Researcher: The target is phytoene synthase from Alphaproteobacteria: MVNQTAYNSLRQHAPRLALALLFQPEKQKATLSTLLLLGLEFDRIAAQVSEPMLAMIRLQWWQDQLDTDNASAGPLAAHLKNQLLSGELTAEDISSLLVCWRQSIELGTSDSADNWAQLIHLMSVKAGLKRTDFAEEIGRSVALSRAGQPVNVPSSNEIYAQAGKGSEFLICLAYLARQAAERDVTRTPFLIFGLLYQVILRPTSR

The starting minibinder is: MSEKEKEFKEAVKKYYEAVDYAYELALEQIKEYAEGKSEEEKEEKIKKLHEYTKAFKKKLKKKLRRLARRNR

Computed backbone of the complex, before any changes:
């Protein structure tokens, strides 16, 4: 049995995304980490197979996991089951995400922009943010940057002004999307400290 | 301990944890992308990363001292 938290699982699989969640309350980290892990898995499913039918069968397997009577087959399914049993995530939350990935496979889209827009929107709702307008834009940018496409994200000040306290993960994700689009690997190790400046050292008055 | 003091201590812990995490990510990236480069070049980047991290922690320490005085 793997006795890992969802956050530690995320840290192993996607350490930069896990950094984005570091400033969230501990209670939220499990829920948000599970959502990010699911998004990464759904992207892997969509990209891994050249045949849409196989991808759809694998997404149906995840739909079936929403019935908590099924035995969990692996750590991510166990994390999802825990979130469903606690009520922090609902079957409808996850079904709505699965619809997004099914649609993108059926249409043959080459990126996950709309899928990640809905994922980050759901994360913002679970984080209790009062406005989610930027969440979808940031989600699209995360997916587009991974596909090597240009991105345009709101500034940290704009995100904080609209979403308020608790929006640190959105600020981090926007910064990470911008950095991923740059592709200059010689600068990238030091640019992560720019992210920390945005969250930690930025003045908090006014 | 008051709720405000508890929140401040948790924030301090998170800030230092984040700096250590960023150092680890940057270090791993230097090691990966320095593959095929001279050991001198790799060691120079690691040294600069170390110096940058120390400077960042120094700025953080100053900010935390200022915040602690305001919370008294």
């Amino acid at each position: 049995m793997v006795n890992q938290t969802a956050y530690n699982s995320l840290r192993q699989h996607a350490p930069r995304l896990a950094l984005a969640l570091l400033f969230q309350p501990e209670k939220q980290k499990a829920t948000l980490s599970t959502l990010l892990l699911l998004g990464l898995e759904f992207d892997r499913i969509a990209a891994q197979v050249s045949e849409p039918m196989l991808a759809m069968i694998r997404l149906q397997w995840w739909q079936d996991q929403l019935d908590t009577d099924n035995a969990s087959a692996g750590p991510l399914a166990a994390h999802l089951k825990n979130q469903l049993l606690s009520g922090e995530l609902t079957a409808e939350d996850i079904s709505s995400l699965l619809v997004c990935w099914r649609q993108s496979i059926e249409l043959g889209t080459s990126d996950s922009a709309d899928n990640w827009a809905q994922l980050i929107h759901l994360m913002s709702v679970k984080a209790g943010l009062k406005r989610t307008d930027f969440a979808e834009e940031i989600g699209r940018s995360v997916a587009l940057s991974r596909a090597g496409q240009p991105v345009n994200v709101p500034s940290s000040n704009e995100i904080y002004a609209q979403a308020g306290k608790g929006s640190e993960f959105l600020i981090c994700l926007a910064y990470l999307a911008r950095q991923a689009a740059e592709r200059d690997v010689t600068r990238t190790p030091f640019l992560i400290f720019g992210l920390l400046y945005q969250v930690i050292l930025r003045p908090t008055s006014r | 301990m008051s709720e405000k003091e508890k929140e401040f201590k948790e924030a301090v812990k998170k800030y230092y944890e984040a700096v250590d995490y960023a150092y680890e990510l940057a270090l791993e990236q230097i090691k990966e992308y320095a593959e095929g480069k001279s050991e001198e070049e790799k060691e120079e980047k690691i040294k600069k990363l170390h110096e940058y991290t120390k400077a960042f922690k120094k700025k953080l320490k100053k900010k935390l001292r200022r915040l602690a005085r305001r919370n008294r």

Modeller: All structures and binding changes here are a computational model's predictions, not observations.

Researcher: What happens with the binder mutations Tyr23 to Glu and Leu49 to Val?

Modeller: Predicted binding is essentially unchanged, so the baseline stays. Tyr23 only grazes the target's Phe193, leaving little to lose, and the smaller Val49 still reaches the target's Phe190 and Phe193.

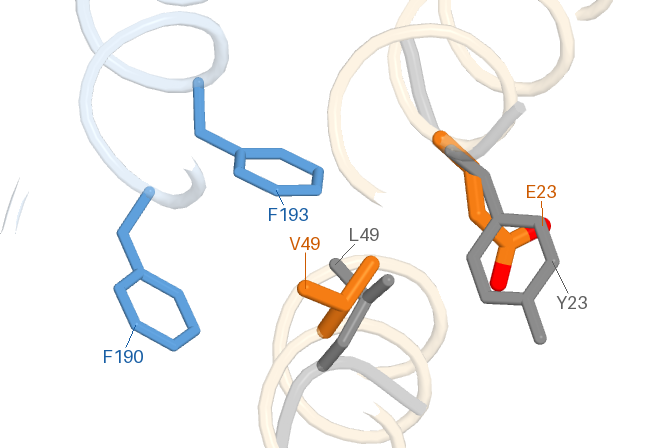
Leu49 to Val and Tyr23 to Glu near Phe190 and Phe193, with old side chains gray, new ones orange and target residues blue. Each close-up shows one of several predicted models, with close polar atoms joined by dashes; the text follows the consensus of the predictions, so the two can differ.

Researcher: And Leu25 to Ile with Tyr33 to Ile, both in the first helix?

Modeller: This better predicted binder becomes the baseline. Ile25 keeps leucine's contacts with the target's Pro15, Arg16 and Leu19 and adds Ile192, while position 33 moves from the target's Val185 to Pro189. Branched side chains may fit this largely nonpolar surface better, though either mutation could be responsible.

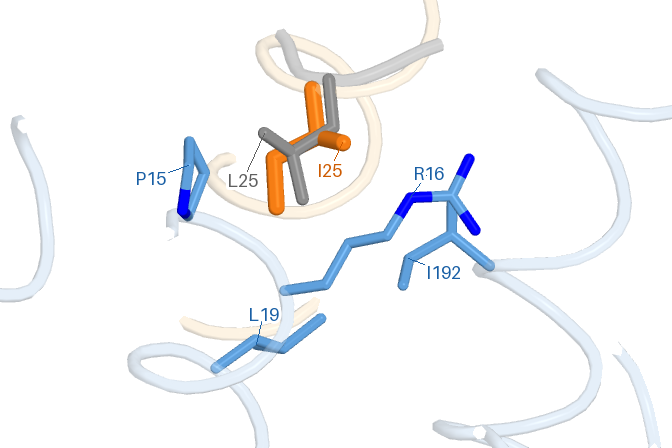
Leu25 to Ile beside the target's Pro15, Arg16, Leu19 and Ile192.

Researcher: What about Tyr15 to His, Ala26 to Phe, Ile33 to Gln and Leu60 to Met?

Modeller: The variant ranks far lower, with no reliable placement on the target. Ala26 sits against the target's Pro189, where a ring may not fit, but the other three positions also make nonpolar contacts that could suffer.

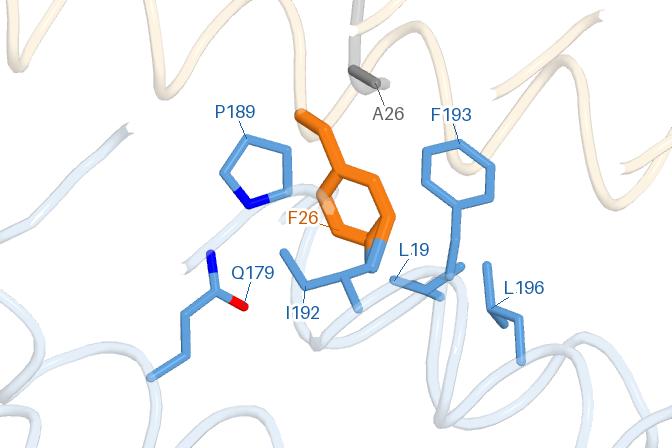
Ala26 to Phe near the target's Pro189, Ile192 and Phe193.

Researcher: Suppose we combine Glu17 to Lys, Ala26 to Ile, Phe56 to Glu and Lys59 to Arg.

Modeller: Predicted binding is reduced, and the binder sits differently. Phe56, in the second helix, normally lies against the target's Phe193, Leu196, Tyr197 and Leu201. Glu56 instead forms a salt bridge with the target's Arg183, which Arg59 also approaches despite their like charges. Losing the ring's hydrophobic contacts plausibly contributes.

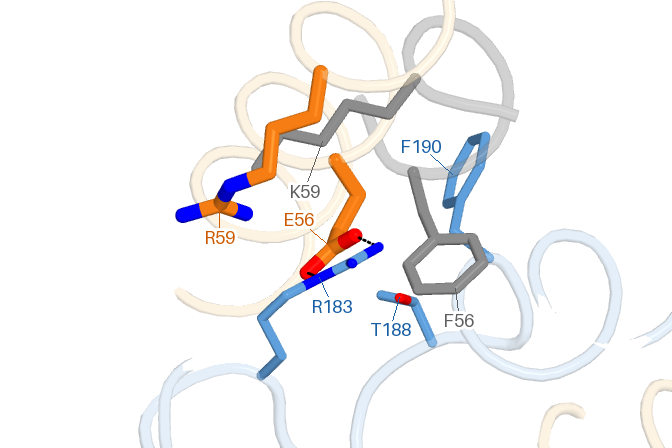
Phe56 to Glu and Lys59 to Arg near the target's Arg183 and Phe190, with the old binder overlaid on the new pose.

Researcher: What does Tyr15 to His do alone?

Modeller: It is predicted to weaken binding. Histidine still touches the target's Phe23 and Ile200, but its smaller, more polar ring probably covers them less well. The binder's neighbouring Lys14 also loses contact with the target's Leu22.

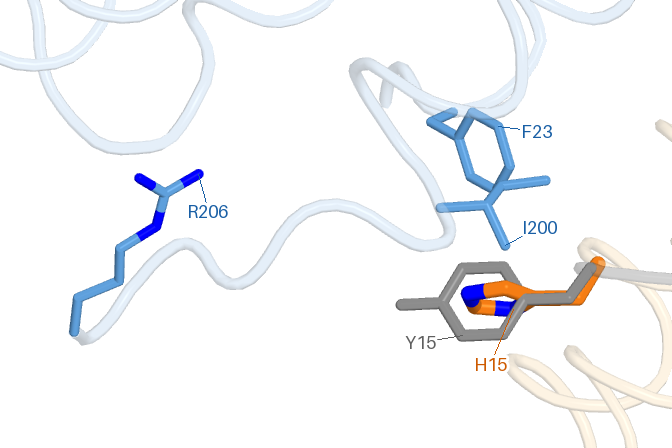
Tyr15 to His beside the target's Phe23 and Ile200.

Researcher: And Tyr15 to Glu with Phe56 to Leu?

Modeller: That is a far poorer predicted binder, without a dependable pose. Both aromatic rings leave hydrophobic sites at once, and a charge beside the target's Phe23 and Ile200 is probably costly.

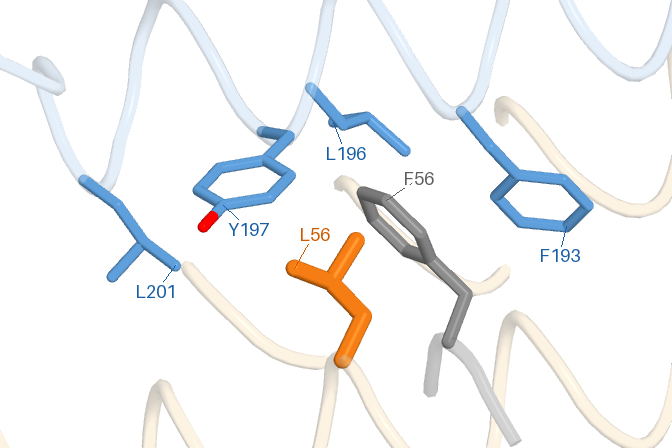
Phe56 to Leu among the target's Phe193, Leu196, Tyr197 and Leu201.

Researcher: How about Tyr23 to Phe with Leu67 to His?

Modeller: The pair ranks lower. Position 23 still just brushes the target's Phe193, and position 67 has no lasting contact either way. The binder's Lys14 slips off the target's Leu22 and Phe23, but the local contacts don't explain why.

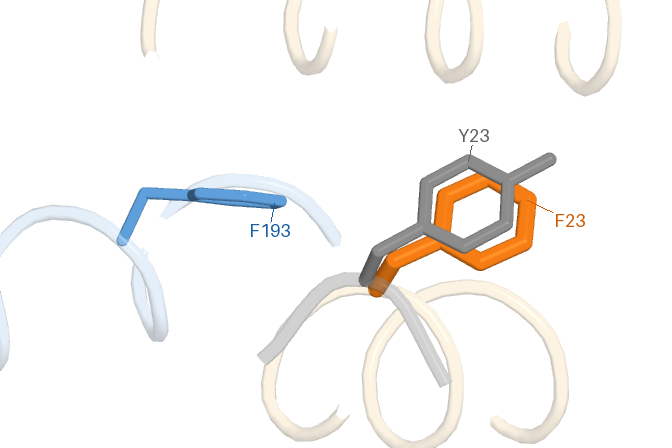
Tyr23 to Phe near the target's Phe193.

Researcher: What of Glu17 to Ala, Ala18 to Leu, Tyr21 to Phe and Phe56 to Ala?

Modeller: Together they are predicted to weaken binding. Leu18 reaches more of the target, adding Leu19, Leu22 and Leu196, and Phe21 stays in tyrosine's site. However, Ala17 nearly loses the target's Leu22, and Ala56 hardly reaches the patch that phenylalanine fills. Those losses may outweigh any gain.

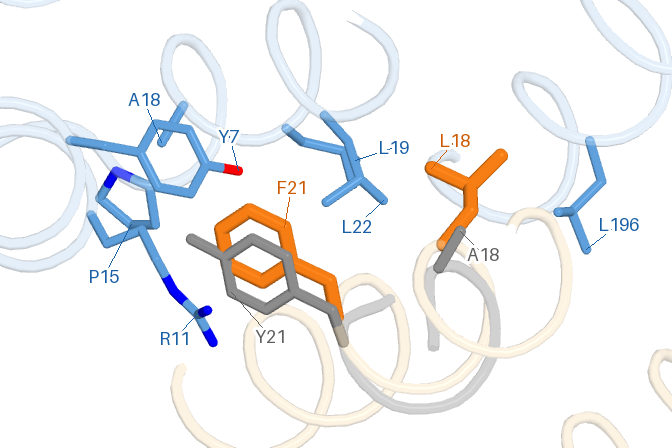
Tyr21 to Phe and Ala18 to Leu near the target's Pro15, Leu19, Leu22 and Leu196.

Researcher: What about Tyr15 to Met with Ala26 to Val?

Modeller: Predicted binding is reduced. Met15 keeps the target's Ile200 but loses Phe23. Val26 adds the target's Phe190 and Phe193, yet the binder's Ala22 and Ile30 lose their contacts with Ile192 and Pro189, respectively. The extra bulk may prop the helix away.

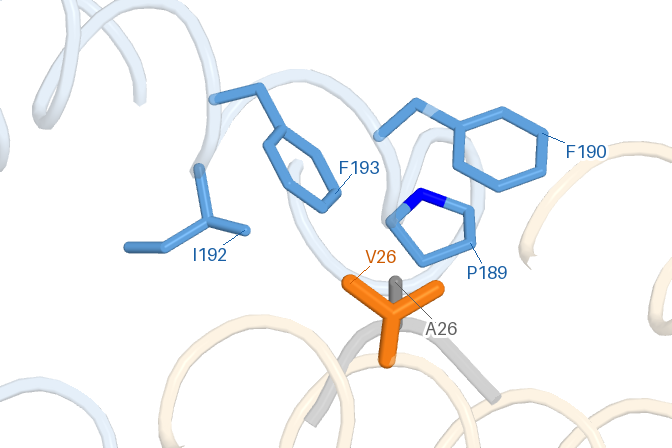
Ala26 to Val beside the target's Pro189, Phe190, Ile192 and Phe193.

Researcher: And Tyr23 to Leu with Thr53 to Val?

Modeller: This is a poorer predicted binder. Val53 rests more fully on the target's Phe193, while Leu23 remains marginal. Elsewhere some contacts form and others break, including the binder's Lys48 with the target's Phe190, so the cause is unclear.

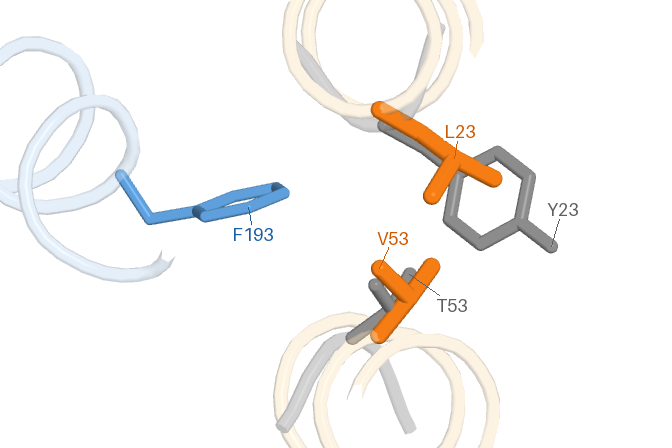
Thr53 to Val and Tyr23 to Leu near the target's Phe193.

Researcher: What does Tyr21 to Phe do alone?

Modeller: It is predicted to strengthen binding and joins the baseline. Removing the hydroxyl sacrifices a hydrogen bond to the backbone of the target's Pro15, but the ring now lies against that proline while keeping Arg11, Ala18 and Leu19. Close nonpolar contact seems worth more here than the bond.

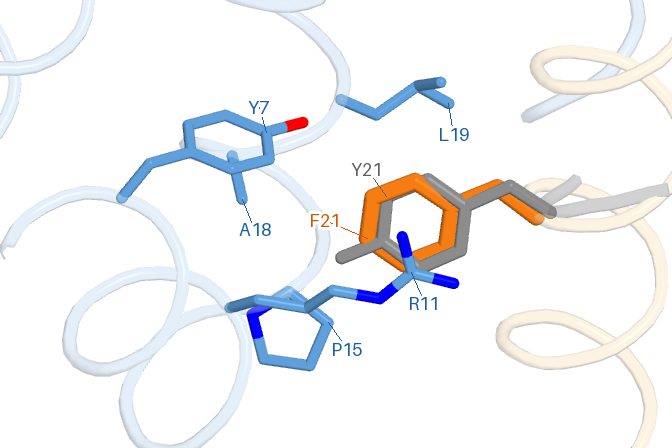
Tyr21 to Phe among the target's Arg11, Pro15, Ala18 and Leu19.

Researcher: How about Lys14 to Pro, Phe21 to Met, Leu49 to Arg and Arg70 to Lys?

Modeller: The variant ranks far lower, and its position on the target is uncertain. Proline can disrupt the first helix and removes Lys14's salt bridge to the target's Glu26. Met21 gives up the ring, and Arg49 brings charge to the target's Phe190 and Phe193. Any could contribute.

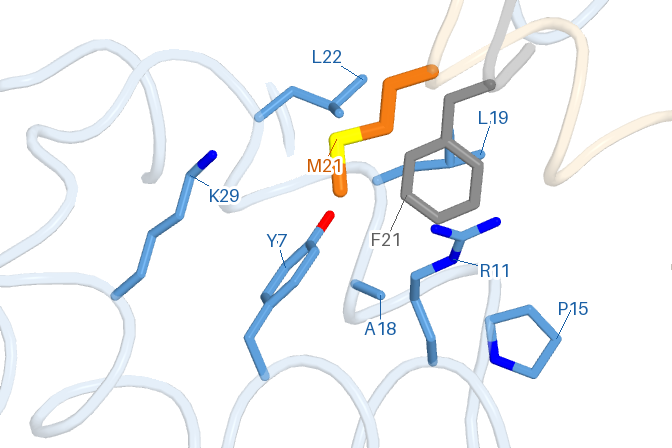
Phe21 to Met near the target's Arg11, Pro15, Ala18 and Leu19.

Researcher: And just Lys48 to Arg?

Modeller: Predicted binding is about the same, and the baseline keeps lysine. Arginine preserves the positive charge and touches the target's Phe190 more lightly, apparently at little cost.

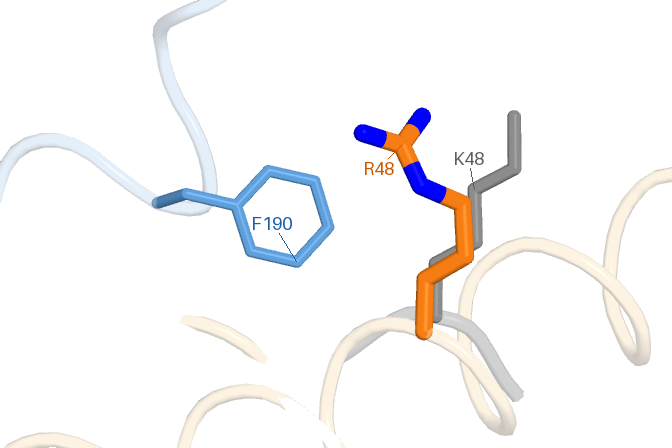
Lys48 to Arg beside the target's Phe190.

Researcher: What if Lys48 to Arg comes with Ala11 to Gln, Lys45 to Met and Tyr52 to Val?

Modeller: Predicted binding improves, and all four are carried forward. Met45 brushes the target's Thr186, Pro189 and Phe190, Arg48 rests on Phe190, and Val52 keeps Phe193 but leaves Phe190. Gln11 makes no stable contact. Since Arg48 alone changes little, the gain may reflect repacking by Met45 and Val52.

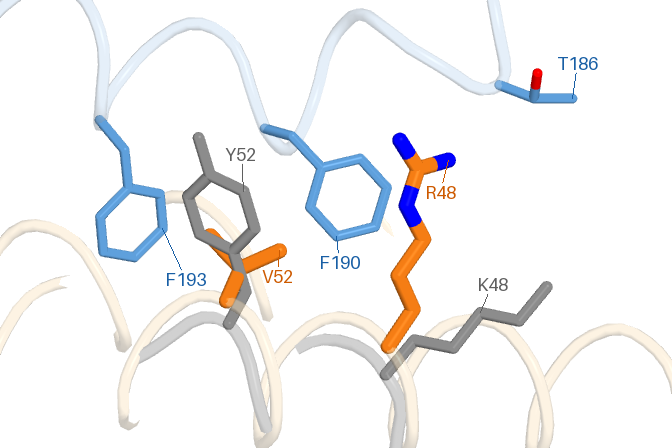
Tyr52 to Val and Lys48 to Arg near the target's Thr186, Phe190 and Phe193.

Researcher: What about Glu17 to Ile, Arg48 to Ile, Leu49 to Asp and Phe56 to Glu?

Modeller: Predicted binding is greatly reduced. Ile17 keeps the target's Leu22, but Ile48 loses Phe190, Asp49 loses Phe190 and Phe193, and Glu56 retains only Phe193. The two acids probably suit this hydrophobic face poorly, as they must shed water to lie against it.

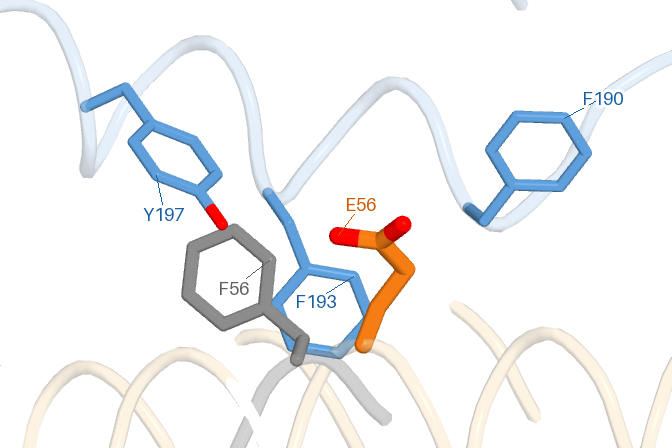
Phe56 to Glu near the target's Phe190, Phe193 and Tyr197, with the old binder overlaid on the new pose.

Researcher: And Lys13 to Glu, Gln29 to Glu, Glu41 to Phe and Lys54 to Ala?

Modeller: This ranks higher and becomes the baseline. Glu29 trades a hydrogen bond with the target's Thr188 for a salt bridge with Arg16. Phe41 reaches the target's Thr186, and the binder's Met45 and Val52 settle onto Phe190. Positions 13 and 54 have no regular target contact. Charge pairing and added packing may both help.

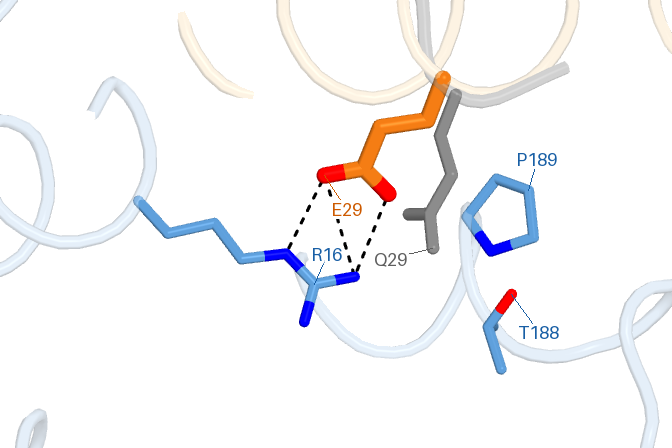
Gln29 to Glu near the target's Arg16, Thr188 and Pro189.

Researcher: Which design is best overall?

Modeller: That one, a far better predicted binder than the start, with a confidently modelled interface: MSEKEKEFKEQVEKYYEAVDFAYEIALEEIKEIAEGKSEEFKEEMIKRLHEVTAAFKKKLKKKLRRLARRNR

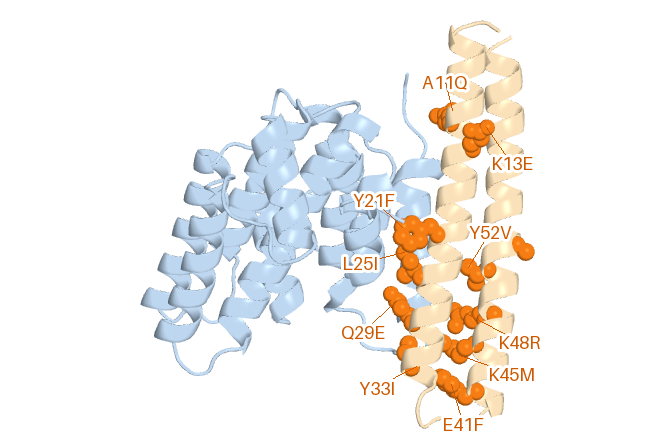
The final complex, with the target pale blue, the binder pale orange and side chains that differ from the start as orange spheres.

Researcher: What does this target want from a binder?

Modeller: The predictions favor a hydrophobic centre with matched charges around it. The binder's Tyr15 covers the target's Phe23 and Ile200, Phe21 and Ile25 cover Pro15 and Leu19, and Phe56 spans the patch from Phe193 to Leu201. Nonpolar side chains at binder positions 45, 49 and 52 suit the target's Phe190 region. The binder's Lys14, Glu24 and Glu29 pair with the target's Glu26, Arg11 and Arg16, respectively.

The predictions argue against histidine at binder position 15 and favor phenylalanine over tyrosine at 21. Less certainly, because these mutations come in groups, they argue against enlarging Ala26, replacing Phe56, putting proline in the first helix, or placing charges at 15 or 49.